A minibinder against an anti-anti-sigma factor

A tyrosine at the end of a helix, with a leucine and a methionine nearby, marks the binding site on the anti-anti-sigma regulatory factor of Methylomagnum ishizawai. Its partner here is a helical minibinder of 76 residues. All structures and binding effects described are computed, and none is measured.

Target sequence: MPIVVETLDNGTARLGVGSGMTIYEAAGLKADLLRAVAEHTELDIDLSEVAELDTAGLQLLVLAKREAVKAGHVLHLSGHSGPVREVLGLYRMESYFGDPVVLPAD

Starting binder: NKEIKEFRELAIKLIQKDGSEVSKEEIKELMRLYRKLQKRGKKLTEEERKLLKAFLRAFEYYTENNNDYFAEVASQ

Computed backbone of the complex, before any changes:
Amino acid sequence: MPIVVETLDNGTARLGVGSGMTIYEAAGLKADLLRAVAEHTELDIDLSEVAELDTAGLQLLVLAKREAVKAGHVLHLSGHSGPVREVLGLYRMESYFGDPVVLPAD
Amino acid sequence: NKEIKEFRELAIKLIQKDGSEVSKEEIKELMRLYRKLQKRGKKLTEEERKLLKAFLRAFEYYTENNNDYFAEVASQ
């Protein structure tokens, strides 16, 4: 069960997703993402452990963003792994979610 | 290549749509383009092959398991 929710210092909920965001995980991930989006006014999805992302995984991120917008909630993506960056590049969607792909160090 | 550009543009459009807005005709056209591109084999660039691979993984599961994932996202 790779989904972990914690509260960051600024009150944002942080959700860690597991190594696979593919069609094989899609049903469980959909339920977890939609619940997290609904339950938290500001949510950060940590993508740093994602080793594999396919088109189904990308669709789930799009769905989460759309549901957050509908709810008036804020969704962030962070920690983009190499596989995540590659798929975003293939679909020309690096800026779709509004987050920097690489975060500066503090 | 005009066909890969057309495929990418349609796939982006469908990924970003609410599923209730996705027509069966659009899914059929996407699949037609996919099959056409798949048959080109060695003529595809590395980027084109990676794009088709990312799409194929999701869609093979859908077609083999009778799982209408695109339509399920749309209808939910």

That tyrosine, target Tyr91, initially meets Ala11, Ile12 and Ile15 from the binder's first helix and Leu51 from its third. The third helix continues past target Thr55 toward Ile23 and Tyr24. Each design below mutates the best one so far, called the working design, and is compared with it.

The variant with glutamine 16 to leucine and alanine 54 to valine is predicted to be an improved binder. On the first helix, Leu16 keeps target Tyr96 and gains Val62, giving up Met93 and a backbone hydrogen bond to Arg66. On the third, Val54 retains the backbone hydrogen bonds to target Thr55 and reaches Leu90. Both put nonpolar side chains against nonpolar neighbours, so either may help. Both are carried forward.

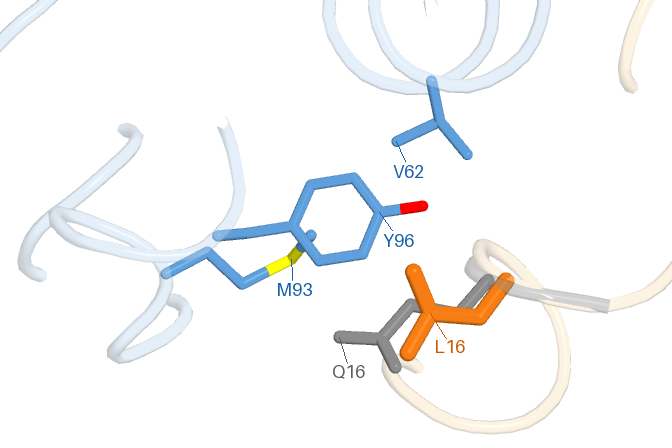
Glutamine 16 to leucine, with the old side chain in gray, the new in orange, and target Val62, Met93 and Tyr96 in blue. Here and below, any dashes link polar atoms that lie close in one sampled model; the description keeps to bonds found in a majority of the models.

Changing arginine 8 to glycine and aspartate 18 to phenylalanine seems to diminish predicted affinity. In a binder loop, Phe18 trades a salt bridge with target Arg66 for packing against Gln59, Val62, Leu63 and Arg66. Gly8 loses contact with target Tyr91 and Arg92 and may also loosen the first helix.

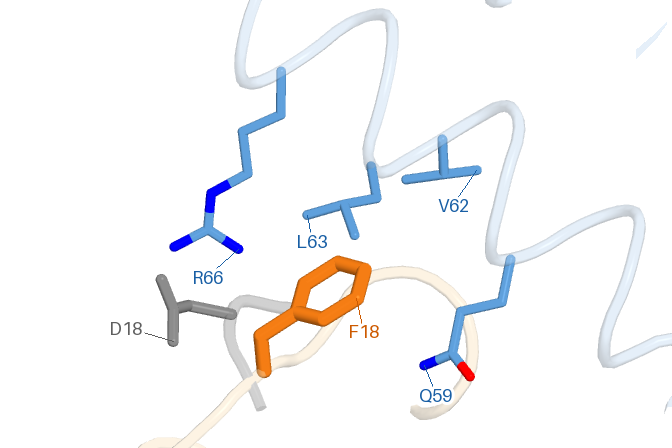
Aspartate 18 to phenylalanine, with target Gln59, Val62, Leu63 and Arg66.

Modelling leucine 51 to arginine with valine 54 to isoleucine suggests much poorer binding. No reliable complex emerges, so the new contacts are unknown. Binder Leu51 normally rests on target Leu90 and Tyr91, where a charge would plausibly be costly to bury.

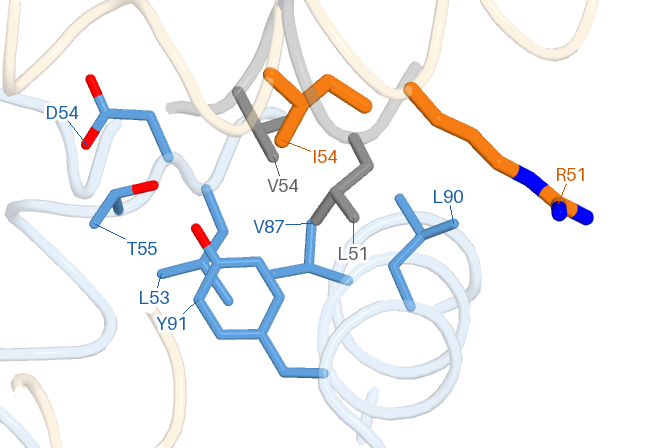
Leucine 51 to arginine and valine 54 to isoleucine, with target Thr55, Val87, Leu90 and Tyr91.

The design combining alanine 11 to aspartate, isoleucine 15 to tyrosine and glutamate 60 to threonine is predicted to be severely compromised. Its placement on the target is uncertain. In the working design, Ile15 fits among target Thr55, Leu58, Gln59, Val62 and Tyr91, and Ala11 grazes Tyr91, so a large ring or a charge may be hard to accommodate here.

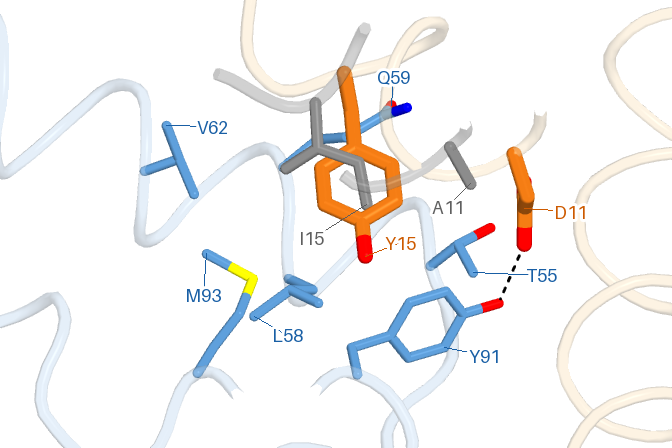
Isoleucine 15 to tyrosine and alanine 11 to aspartate, with target Leu58, Gln59 and Tyr91.

Changing phenylalanine 70 to tyrosine and glutamine 76 to proline seems to enhance computed affinity. Either ring at position 70 only brushes target Gln59, but the terminal proline settles against target Leu63 and Glu67, where glutamine had no lasting contact. Binder Ile15 and Leu16 also gain target Met93, and binder Tyr69 hydrogen bonds to Gln59. A better seated tail is a possible explanation, and both mutations join the working design.

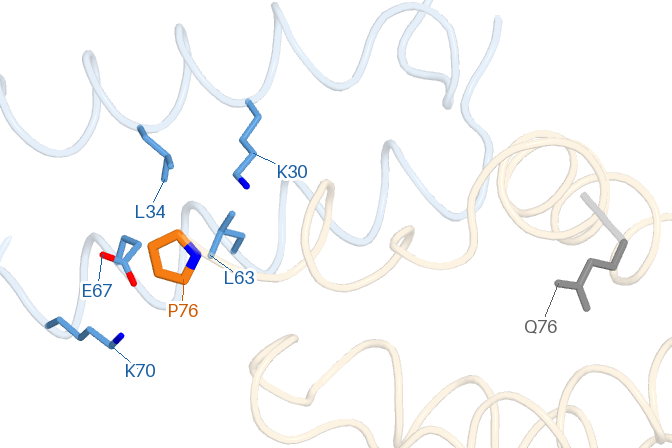
Glutamine 76 to proline near target Leu63 and Glu67, with the old binder overlaid on the new pose.

Evaluating phenylalanine 55 to methionine, glutamate 60 to tyrosine and tyrosine 69 to histidine suggests poorer predicted binding. On the fourth helix, Tyr69 lies against target Ile23, Ala56 and Gln59 and hydrogen bonds to the latter two, whereas the shorter histidine holds none of them. The binder shifts, and its Val73 leaves target Ala56 and Leu60. New contacts from Met55 and Tyr60 apparently do not compensate.

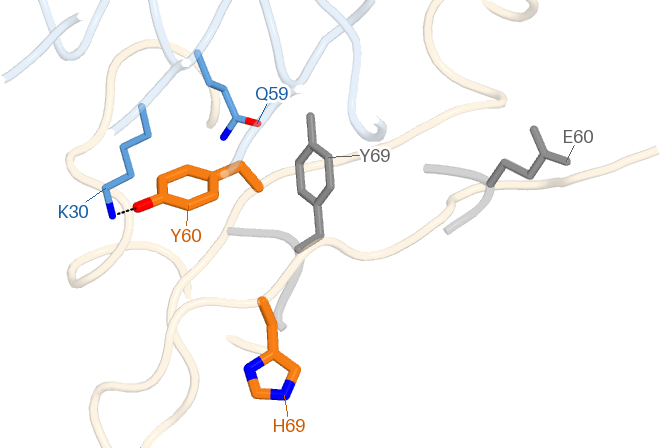
Glutamate 60 to tyrosine and tyrosine 69 to histidine, with target Lys30 and Gln59 and the old binder overlaid on the new pose.

The variant with valine 54 to alanine and alanine 74 to methionine behaves in the model as a much weaker binder. Ala54 keeps a backbone hydrogen bond to target Thr55 but no longer reaches Asp54 or Val87. Met74, on the fourth helix, meets target Gln59 and Leu60, while binder Tyr69 and Val73 lose Ala56. Lost packing at one site and crowding at the other could both contribute.

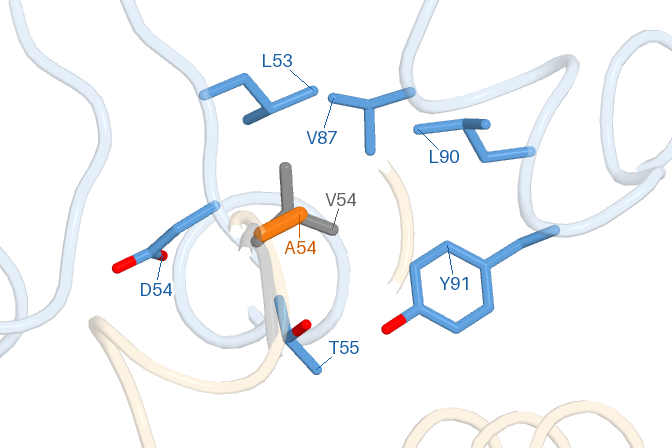
Valine 54 to alanine, with target Asp54, Thr55, Val87 and Leu90.

Changing glutamate 72 to glutamine seems to leave predicted affinity intact. Either residue on the fourth helix makes a backbone hydrogen bond with target Lys30, which suggests that the charge is dispensable. The working design keeps its glutamate.

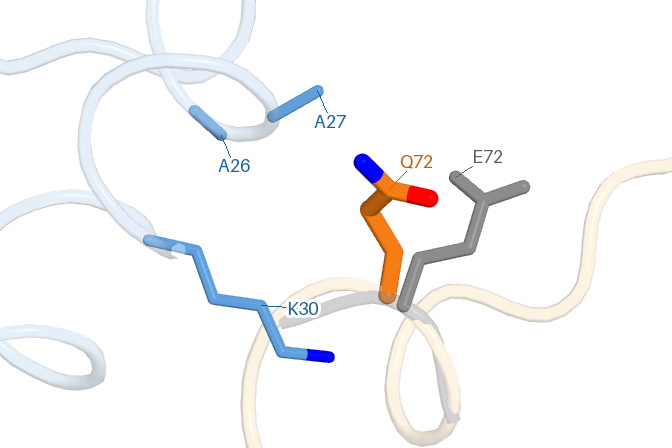
Glutamate 72 to glutamine, with target Ala26, Ala27 and Lys30.

Modelling isoleucine 15 to threonine, lysine 17 to proline and arginine 57 to tyrosine suggests poorer binding. The smaller, polar Thr15 gives up the patch around target Leu58, Tyr91 and Met93, and Tyr57 exchanges a salt bridge with target Glu52 for contact with Tyr24. Pro17 only skims target Lys30. The binder also moves, which makes the cause hard to localize.

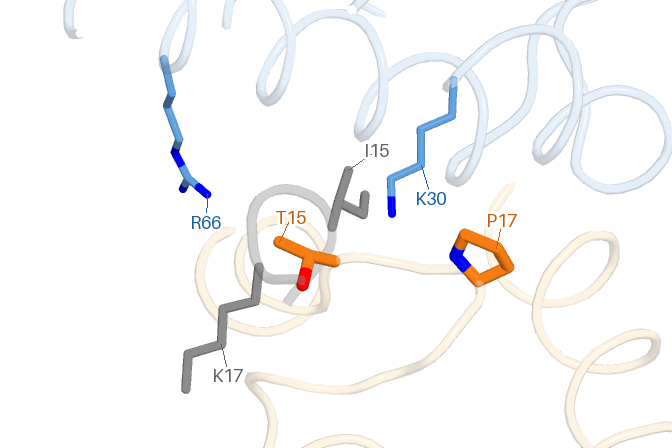
Isoleucine 15 to threonine and lysine 17 to proline, with target Lys30 and Arg66 and the old binder overlaid on the new pose.

The variant with leucine 16 to phenylalanine is predicted to be a compromised binder. The ring touches the same target residues as leucine, Val62, Met93 and Tyr96, so its own contacts do not explain the decline. Its bulk may disturb the fit elsewhere, since binder Ile15 loses target Met93 and binder Tyr69 loses its hydrogen bond to Gln59.

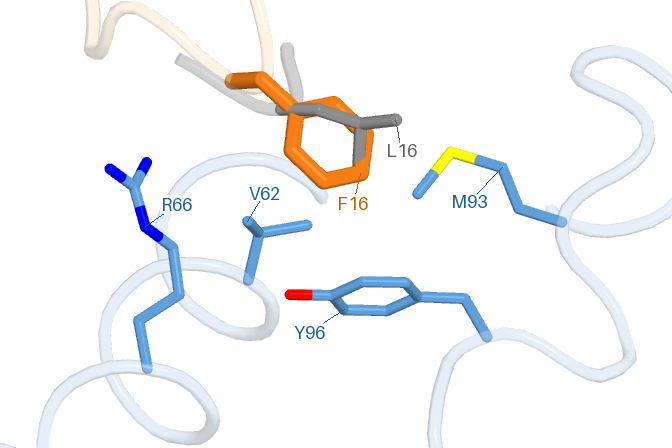
Leucine 16 to phenylalanine, with target Val62, Arg66, Met93 and Tyr96.

Changing leucine 51 to lysine and alanine 74 to asparagine seems to diminish computed affinity sharply. Lys51 still touches target Leu90 but loses Tyr91, while Asn74 lies against target Gln59. The salt bridge from binder Lys50 to target Glu86 also disappears. A charged group is probably a poor substitute for leucine on this nonpolar surface, although the asparagine may share the cost.

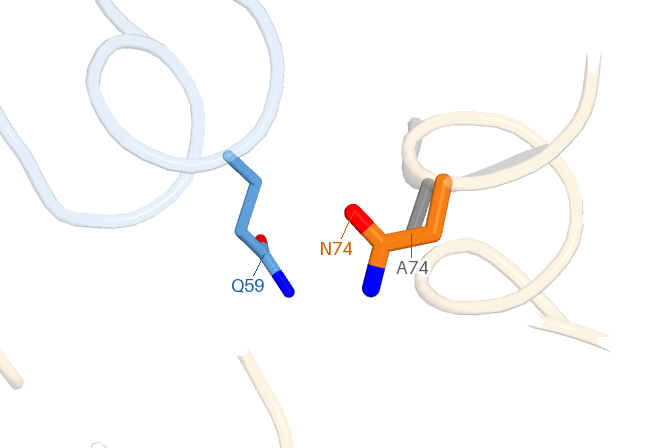
Alanine 74 to asparagine, with target Gln59.

Evaluating leucine 51 to glutamate, alanine 58 to serine and proline 76 to alanine suggests far poorer predicted binding. The binder cannot be placed with confidence. Judging from the old contacts, the mutations bring a charge to target Leu90 and Tyr91, a hydroxyl to Thr55 and Ala56, and less surface to Leu63.

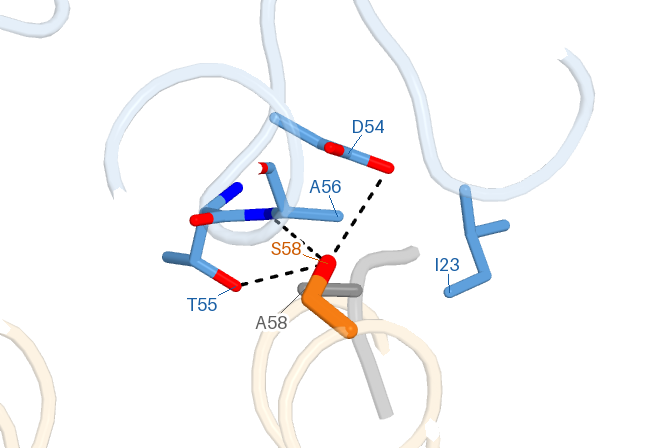
Alanine 58 to serine, with target Ile23, Thr55 and Ala56.

The design with isoleucine 15 to tyrosine, leucine 16 to tyrosine and arginine 57 to glutamate behaves in the model as a weaker binder. In a shifted complex, both rings leave the Met93 region of the target, Tyr15 for Leu63 and Tyr16 for Ile23 and Ala26, perhaps for lack of room. Glu57 has no stable partner, as might be expected of an acid introduced near target Glu52 and Asp54.

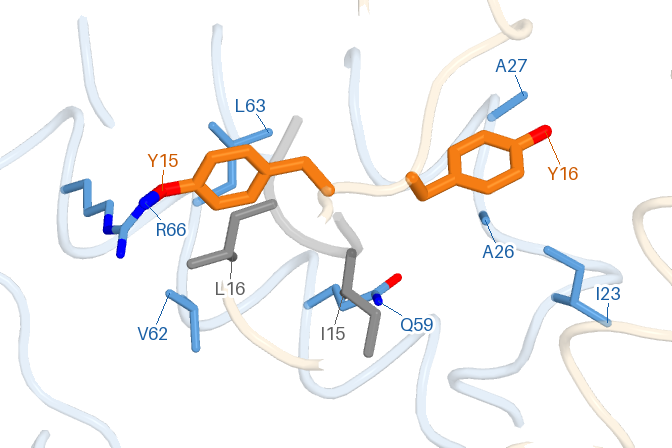
Isoleucine 15 and leucine 16 to tyrosine, with target Ile23, Ala26 and Leu63 and the old binder overlaid on the new pose.

Changing aspartate 18 to glutamine, leucine 51 to tyrosine and proline 76 to leucine seems to reduce predicted affinity greatly. Tyr51 keeps target Leu90 and Tyr91, and Gln18 gains target Leu63, so neither shows an obvious defect. Leu76, however, sits at target Ala56 and Gln59 instead of Leu63 and Glu67. It may compete with binder Tyr69, which loses its packing on Ala56 and its hydrogen bond to Gln59.

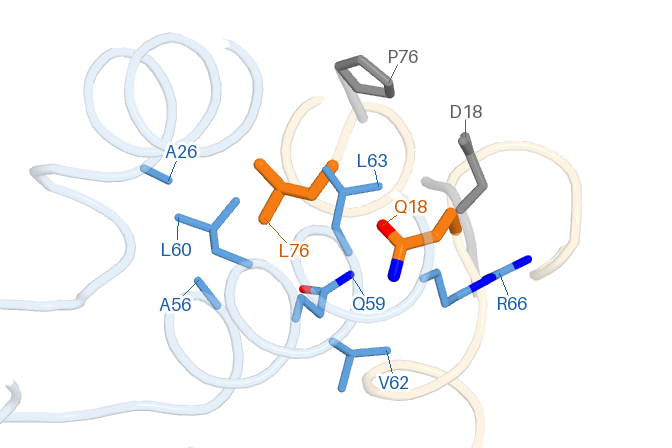
Proline 76 to leucine and aspartate 18 to glutamine, with target Ala56, Gln59 and Leu63.

Modelling leucine 51 to phenylalanine with tyrosine 69 to histidine suggests much poorer binding. Phe51 preserves contact with target Leu90 and Tyr91, but His69 again fails to engage, and binder Ile15 and Leu16 lose target Met93. The missing tyrosine contacts are a likely cause, though a poor fit of the ring at 51 cannot be excluded.

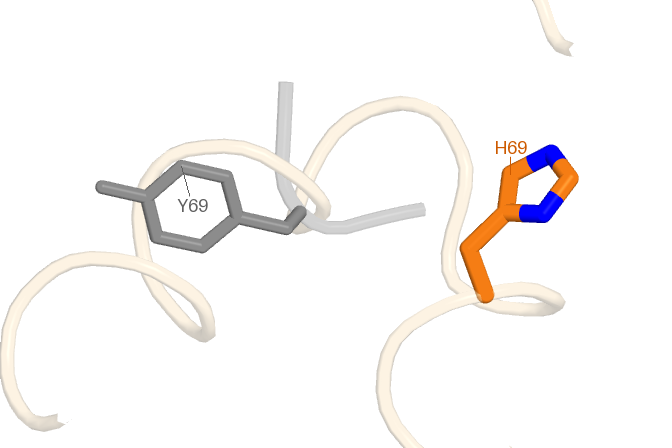
Tyrosine 69 to histidine, with no target residue near enough to be drawn.

The variant with alanine 11 to glutamate, glutamate 47 to aspartate and arginine 57 to glutamine is predicted to be a compromised binder. Glu11 gains a hydrogen bond to target Tyr91, yet nearby binder Ile15 loses Thr55 and Met93. Asp47 touches target Leu90 as before. Gln57 hydrogen bonds to target Asp54 but forfeits the Glu52 salt bridge. The new hydrogen bonds apparently fail to repay these losses.

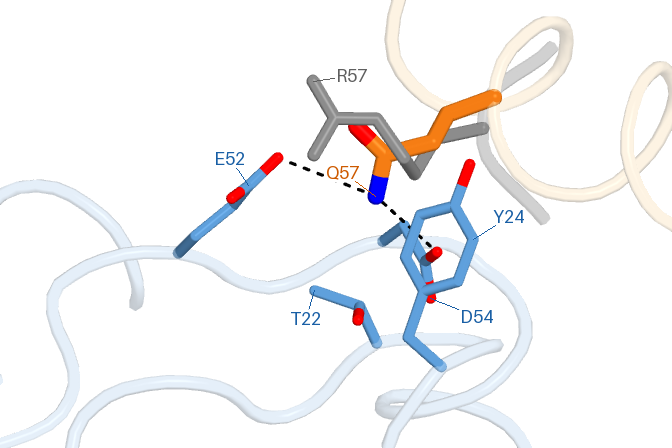
Arginine 57 to glutamine, with target Tyr24, Glu52 and Asp54.

Changing alanine 58 to leucine seems to enhance predicted affinity. From the third helix, the longer side chain keeps target Thr55 and Ala56 and extends to Ile23, probably covering nonpolar surface that alanine cannot reach. Neighbouring binder Arg57 gains a hydrogen bond to target Thr22, although a few contacts lapse elsewhere. The gain belongs to this single mutation, which is carried forward.

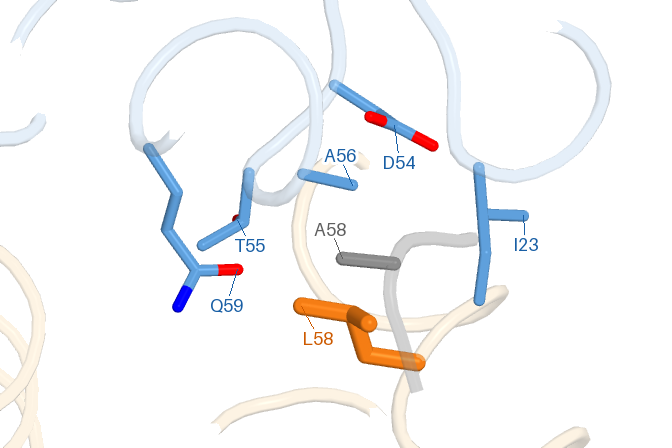
Alanine 58 to leucine, with target Ile23, Thr55 and Ala56.

Modelling lysine 28 to arginine, glutamate 47 to arginine and arginine 57 to lysine suggests better binding. Position 28, on the second helix, has no lasting target contact either way. Arg47 gives up a salt bridge with target Arg92 and leans on Leu90, while Lys57 preserves the bridge to target Glu52 and the packing against Thr22 and Tyr24. These contacts do not clearly explain the gain. All three mutations are kept.

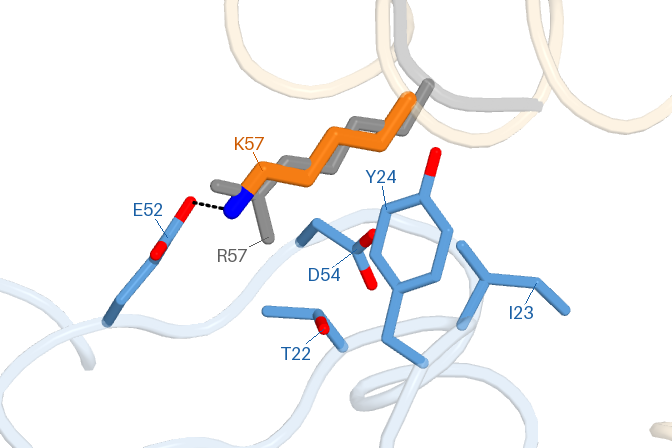
Arginine 57 to lysine, with target Thr22, Tyr24 and Glu52.

The resulting design is the best overall and is predicted to bind far better than the start, with a confidently modelled interface. It carries Leu16, Arg28, Arg47, Val54, Lys57, Leu58, Tyr70 and Pro76.

Final binder: NKEIKEFRELAIKLILKDGSEVSKEEIRELMRLYRKLQKRGKKLTERERKLLKVFLKLFEYYTENNNDYYAEVASP

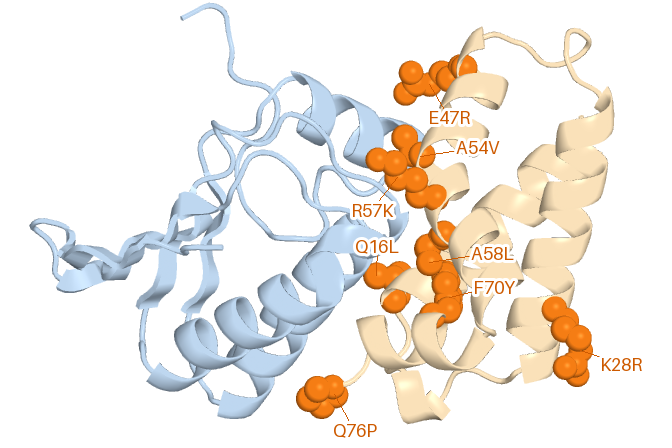
The final complex, with the target in pale blue, the binder in pale orange, and side chains that differ from the start as orange spheres.

The predictions favor a binder that covers this target's nonpolar surface with medium-sized aliphatic side chains: Ile15 against target Leu58, Tyr91 and Met93, Leu16 against Met93 and Tyr96, Leu51 against Leu90 and Tyr91, Val54 against Val87 and Leu90, and Leu58 against Ile23. Around that core they favor backbone hydrogen bonding from binder position 54 to target Thr55, a positive charge at 57 facing target Glu52, a tyrosine at 69 reaching target Ile23, and a proline at 76 on target Leu63.

They disfavor charged or aromatic residues at binder position 51, threonine or tyrosine at 15, aromatic rings at 16, histidine at 69 and loss of the positive charge at 57. Among these preferences, only leucine over phenylalanine at 16 and leucine over alanine at 58 rest on single mutations, and the others are inferred from mutations made together.